Interviewer: What chemical problem does this site on DNA polymerase III subunit psi, from Chitinophagaceae, pose?

Designer: It mixes greasy side chains, charged groups and a strand with exposed backbone, so a binder must cover nonpolar surface while satisfying the polar atoms it buries. All structures and outcomes here are computed predictions, not measurements.

Interviewer: The target sequence is: MTDFPRILNTEIIDTEIDIFWQNDHIAMPDMSPRKVLIVTTQHNENSAEQAQLNKIINACKLTAEQYNIIQVATGKQVAWHQIKNTIQPENVLLFGVHPNQLGVSALFRLNSINHFDGAKWIPTLSLQELEQQPQAKKDLWSNALKPIFADQQ

The starting minibinder, our first reference, is: SEEYLSKIREIDAVLKEVKRNGKKYLNVVVAFVRGNEYYSFEALAETSKPLSELSKEEILELGEEGAKKRFKDPKKVEIFMYVLRKVLEKR

This is the structural model for those sequences.
């Protein structure tokens, strides 16, 4: 006998504004298509968060030409459809950014590879939270980043 | 295709009422596990009926309508409908 996964019946989230379909251009007019999209909460260029991100980028062996970075403030949204059309990422890393901030309703598992809308999505903790939780950082690496960026060469 | 579906182990689905450009939609999201990786597909179908008034058959019809509009690959529609149907069988 095989048990099925948990089944959810979530009835209603009513959104008066669907950011996914807004016609406003996203605030990345100088971005070129690149394989990896990194989405983070806001932080300064010389912050501990940026230093942590740089270590992750280096561990993934990513050069500057292979990724774009977008910062999304708490409570702000950026439409995934516009991102997809503009920069066409194959991998989307979310650091402390909930998928609904990108207008994405998909069901994702933290620190895991999630296939959605033609890309691999890796939602994880904020850069600050990862610094404080070594096990979460290890899980992110072993379950998602290593398989994509180190093992698939 | 039957081989692909037979290896799906965990499934999930979420149904949401959403409003877009003044119109009401059913947002149908399915998710599943295969090969130690997670997959999620999302589709929208226009309906004036609230979720509480939709039968399982109507949800399946809306889900298929939305999936056919969203996905060019008919295999993705097949996978989407397999997961949705299985989740609804348990409700």
């Amino acid at each position: 006998m095989t048990d099925f996964p948990r089944i959810l019946n979530t009835e209603i989230i009513d959104t008066e504004i669907d950011i996914f379909w807004q016609n406003d251009h996203i605030a990345m007019p100088d971005m070129s298509p690149r394989k990896v999209l990194i989405v983070t909460t806001q932080h300064n260029e010389n912050s501990a968060e940026q230093a942590q991100l740089n270590k992750i980028i280096n561990a993934c062996k990513l050069t500057a030409e292979q990724y774009n970075i977008i910062q999304v403030a708490t409570g702000k949204q950026v439409a995934w459809h516009q991102i997809k059309n503009t920069i066409q990422p194959e991998n989307v890393l979310l650091f402390g950014v909930h998928p609904n901030q990108l207008g994405v309703s998909a069901l994702f598992r933290l620190n895991s590879i999630n296939h959605f809308d033609g890309a691999k999505w890796i939602p994880t903790l904020s850069l600050q939270e990862l610094e404080q939780q070594p096990q979460a950082k290890k899980d992110l690496w072993s379950n998602a980043l290593k398989p994509i960026f180190a093992d698939q060469q | 295709s039957e081989e692909y579906l037979s290896k799906i182990r965990e499934i999930d689905a979420v149904l949401k009422e959403v409003k877009r450009n003044g119109k009401k939609y059913l947002n149908v999201v399915v998710a599943f596990v295969r090969g130690n990786e997670y997959y999620s597909f999302e589709a929208l179908a226009e309906t004036s009926k609230p979720l509480s008034e939709l039968s399982k058959e109507e949800i399946l019809e809306l889900g298929e309508e939305g999936a056919k509009k969203r996905f060019k690959d008919p295999k993705k529609v097949e996978i989407f409908m397999y997961v949705l149907r299985k989740v609804l069988e348990k409700r």

What does E37Q do in the binder's third strand?

Designer: Predicted affinity falls sharply. Glu37 lies against the target's Ile113 and hydrogen-bonds to its His115. Glutamine keeps the shape without the charge, so the carboxylate may matter, though the mutant cannot be placed reliably.

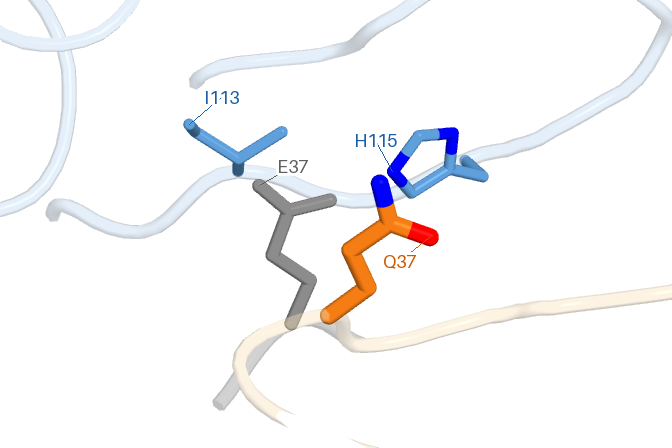
E37Q overlaid on the reference pose near Ile113 and His115, with the old side chain gray, the new one orange and target residues blue. Only one of the repeated predictions is pictured each time, with dashes for its possible hydrogen bonds; the text follows the consensus of the predictions, so the two can differ.

Interviewer: And E10R, in a loop, with K19S in the first strand?

Designer: Predicted binding is much weaker. Glu10 only grazes the target's Pro5 and Arg109, as Lys19 does its Asp18. The mutant's position is uncertain, and this pair cannot tell us which substitution is responsible.

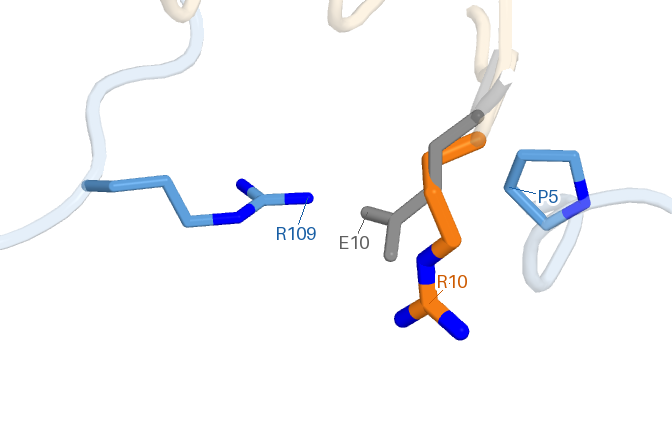
E10R overlaid on the reference pose near Pro5 and Arg109.

Interviewer: What about E10A?

Designer: It is expected to reduce affinity greatly, and no dependable pose emerges. Alanine removes a negative charge near the target's Arg109, suggesting an attraction that the light contact understates.

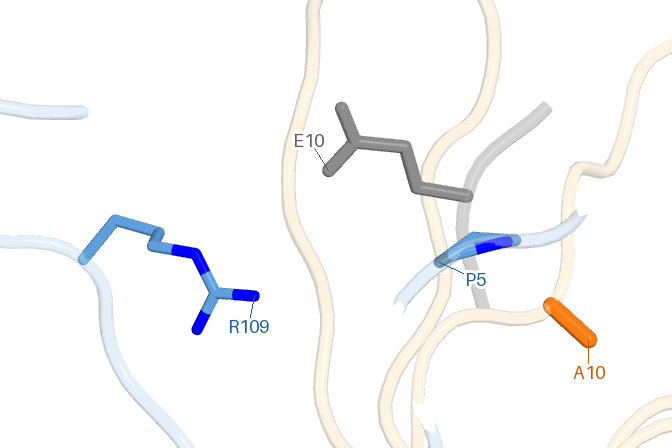
E10A overlaid on the reference pose near Pro5 and Arg109.

Interviewer: How does K90Y fare, in the third helix?

Designer: Predicted affinity hardly moves. Lysine touches the target's Phe4 and Ile7, while tyrosine keeps only Ile7. Elsewhere, binder Val18 meets target Asp18. The reference stays.

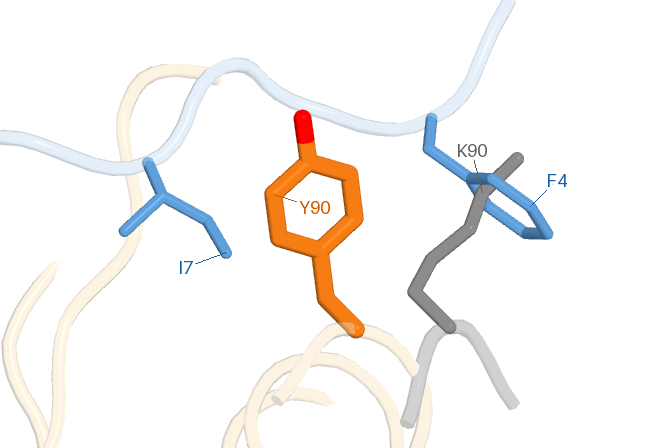
K90Y beside Phe4 and Ile7.

Interviewer: And E10R alone?

Designer: Predicted affinity drops steeply, again without a reliable pose, so K19S is not needed for the earlier loss. Arginine could repel the target's Arg109, but because alanine also does badly, losing the acid is the simpler explanation.

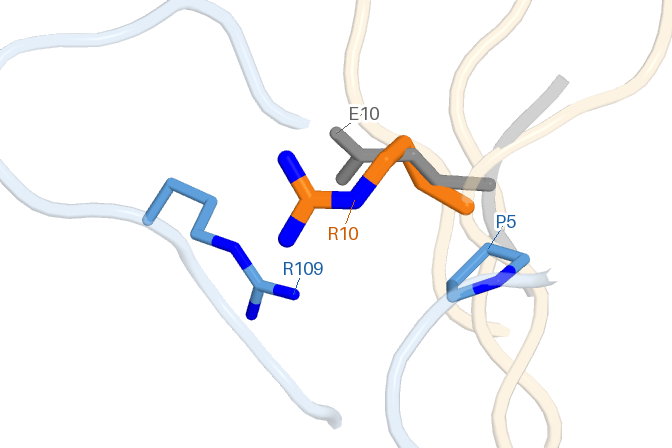
E10R alone, overlaid on the reference pose near Pro5 and Arg109.

Interviewer: What happens with Y38W, in the third strand?

Designer: Predicted binding is stronger, and this mutant becomes the reference. Tyrosine rests against the target's Arg109, Ser112 and Asn114. Tryptophan exchanges Ser112 for Leu8 and preserves the backbone hydrogen bonds to Ile113 and His115. Its larger ring probably covers more nonpolar surface.

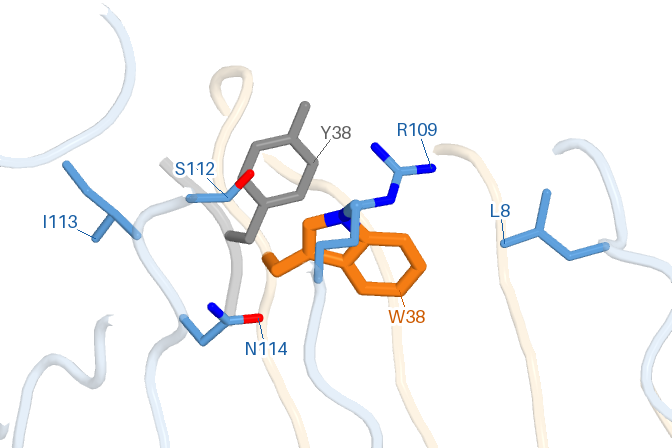
Y38W among Leu8, Arg109, Ser112, Ile113 and Asn114.

Interviewer: What of E17P, in the first strand?

Designer: Predicted affinity is essentially unchanged, so it is not kept. Glu17 touches the target's Thr15 and sits near the like charge of its Asp14. Proline removes that charge and contacts Asp14, but binder Leu15 loses its backbone hydrogen bond to target Ile13. The effects may cancel.

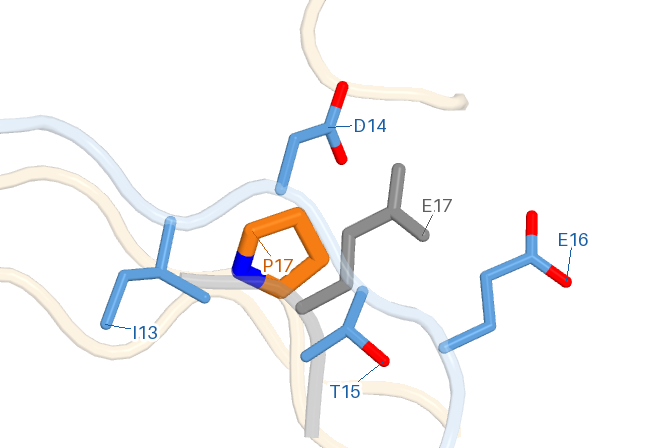
E17P near Ile13, Asp14, Thr15 and Glu16.

Interviewer: And D12E, in the same strand?

Designer: Predicted affinity rises, giving a new reference. Aspartate lies against the target's Leu8 and Leu107, whereas glutamate forms a salt bridge with its Arg6. The extra methylene plausibly carries the charge from greasy neighbours to a partner. The pose also shifts, costing binder Ile11 its backbone bond to Leu8, so the bridge may be only part of the story.

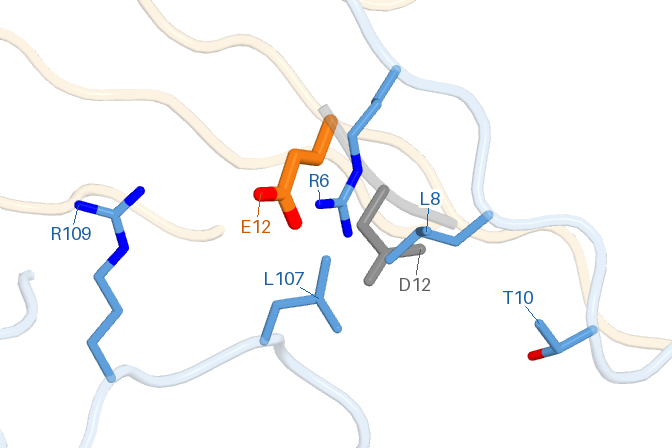
D12E with Arg6, Leu8, Thr10, Leu107 and Arg109.

Interviewer: What about N27L and L44I together, in the second and third strands?

Designer: The pair is expected to enhance affinity, and both are carried forward. Asn27 hydrogen-bonds to the target's Ser105, which leucine merely brushes. Leu44 has no consistent contact, but isoleucine reaches the target's Trp21. That nonpolar contact could help, yet the binder moves and neither substitution is tested alone.

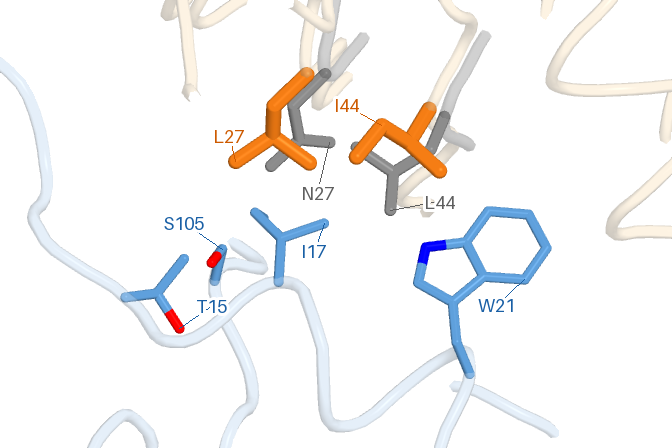
N27L and L44I with Thr15, Ile17, Trp21 and Ser105.

Interviewer: How about R91V, at the binder's C-terminus?

Designer: Predicted binding stays about level. Arginine has no regular partner, while valine meets the target's Ile7. Binder Arg20 switches from target Asp18 to Phe20, and Ile44 leaves Trp21, perhaps offsetting any gain. The reference stands.

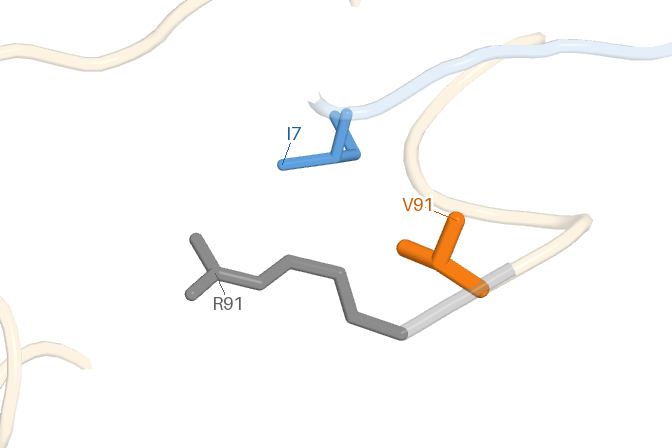
R91V beside Ile7.

Interviewer: And A31I, in the second strand?

Designer: Predicted affinity falls a long way. Alanine sits against the target's Leu107, and isoleucine adds Leu8 and Ile12. However, the pose shifts and binder Glu10 loses the salt bridge it now makes with Arg109. The branched side chain probably needs more room than this spot offers.

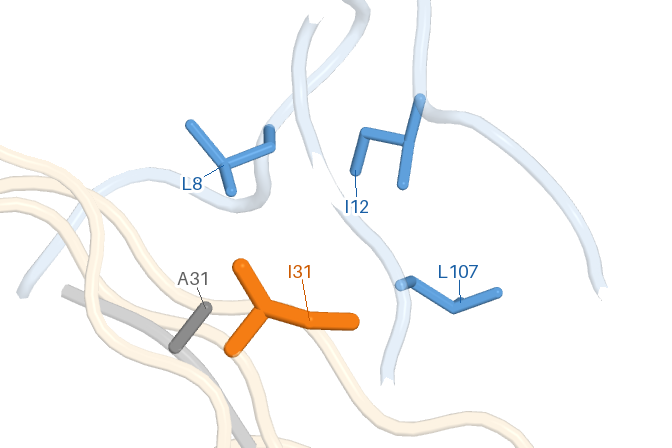
A31I against Leu8, Ile12 and Leu107.

Interviewer: What does R9A do, in the loop?

Designer: It leaves predicted affinity much the same and is not adopted. Arginine just skims the target's Asp3, and alanine makes no lasting contact. The pose moves and Ile44 parts from Trp21, suggesting that neither contact is essential.

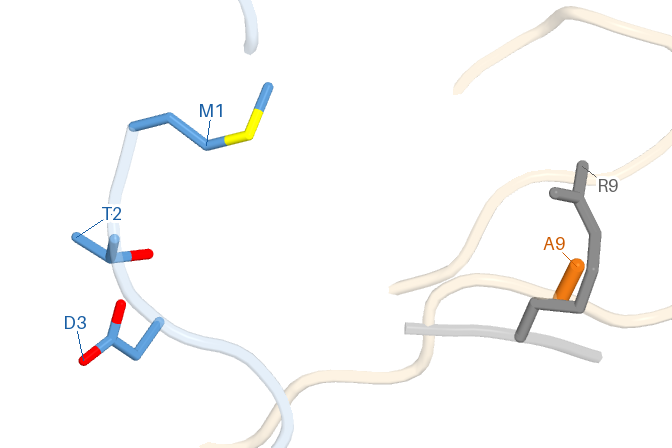
R9A near Met1, Thr2 and Asp3.

Interviewer: And S40Y, in the third strand?

Designer: Predicted binding is far weaker. Serine touches the target's Phe108 and hydrogen-bonds to the backbone of Leu107 and His115. Tyrosine keeps these and adds contacts with Ala106, Asn114 and Phe116. But the binder shifts, Val29 and Ala31 lose Leu107, and Glu10 loses its bridge to Arg109. The ring seems to wedge the surfaces apart.

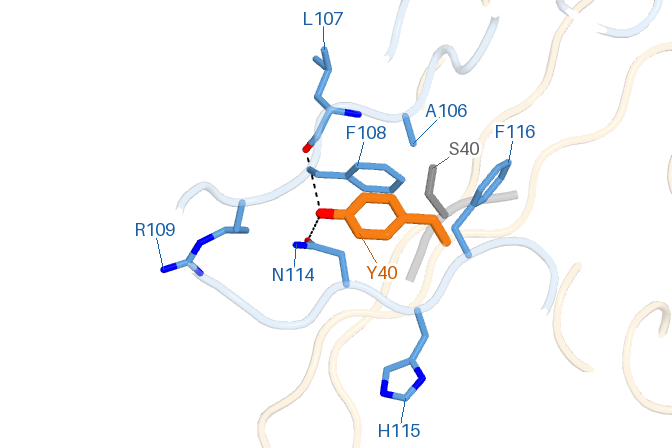
S40Y among Ala106, Leu107, Phe108, Arg109, Asn114, His115 and Phe116.

Interviewer: What about E37M?

Designer: It is expected to reduce affinity substantially. Methionine still touches the target's Ile113 and His115 but lacks the hydrogen bond to the histidine. The pose changes, and binder Trp38 loses its backbone bond to Ile113. Since glutamine can hydrogen-bond and also fares badly, the charge itself probably counts.

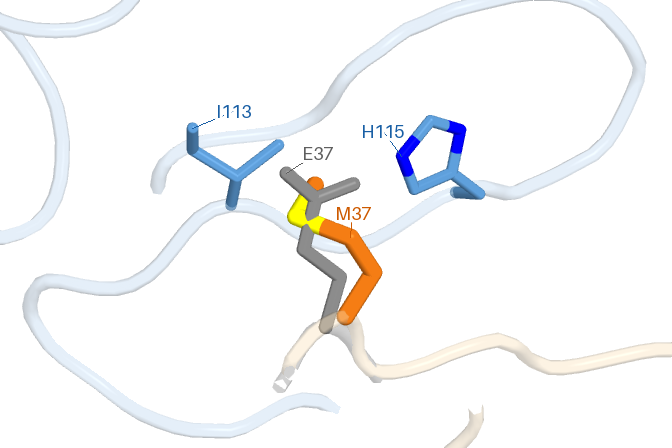
E37M near Ile113 and His115, with the old binder overlaid on the new pose.

Interviewer: And R70I, in the second helix?

Designer: Predicted affinity falls, though less severely. Arginine forms a salt bridge with the target's Asp117, while isoleucine finds no stable partner and the pose shifts. Losing that charge pair is the likely cause.

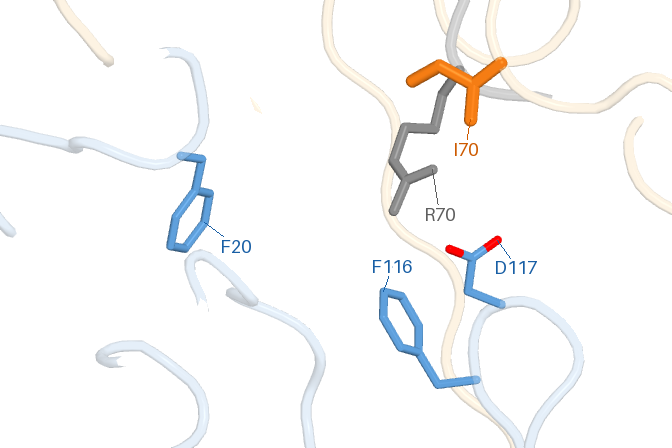
R70I near Phe20, Phe116 and Asp117.

Interviewer: Which design is best overall?

Designer: The one carrying D12E, N27L, Y38W and L44I. Its predicted binding is much stronger than the start's, and its interface is modelled with confidence. Its sequence is: SEEYLSKIREIEAVLKEVKRNGKKYLLVVVAFVRGNEWYSFEAIAETSKPLSELSKEEILELGEEGAKKRFKDPKKVEIFMYVLRKVLEKR

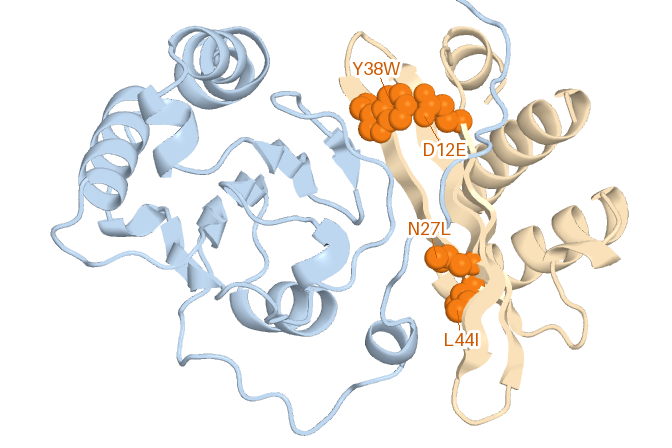
The final complex, with the target pale blue, the binder pale orange and side chains that differ from the start as orange spheres.

Interviewer: So what does this target want from a binder?

Designer: The predictions favor a strand whose backbone pairs with the target's Ile113 and His115 through binder positions 38 and 40, with tryptophan at 38 and a small serine at 40. Binder Val14, Val29 and a compact Ala31 cover the target's Leu107.

Around that core, they favor complementary side chains on the binder: Glu37 for His115, Glu10 for Arg109 and Arg70 for Asp117. Glutamate is preferred to aspartate at 12, although its bridge to Arg6 does not appear consistently, and Leu27 and Ile44 are supported only as a pair. Binder positions 9, 17, 90 and 91 tolerate the substitutions tried.

Avoid removing the charges at 10, 37 and 70, or adding bulk at 31 and 40, where extra contacts come with a displaced binder and weaker predicted binding.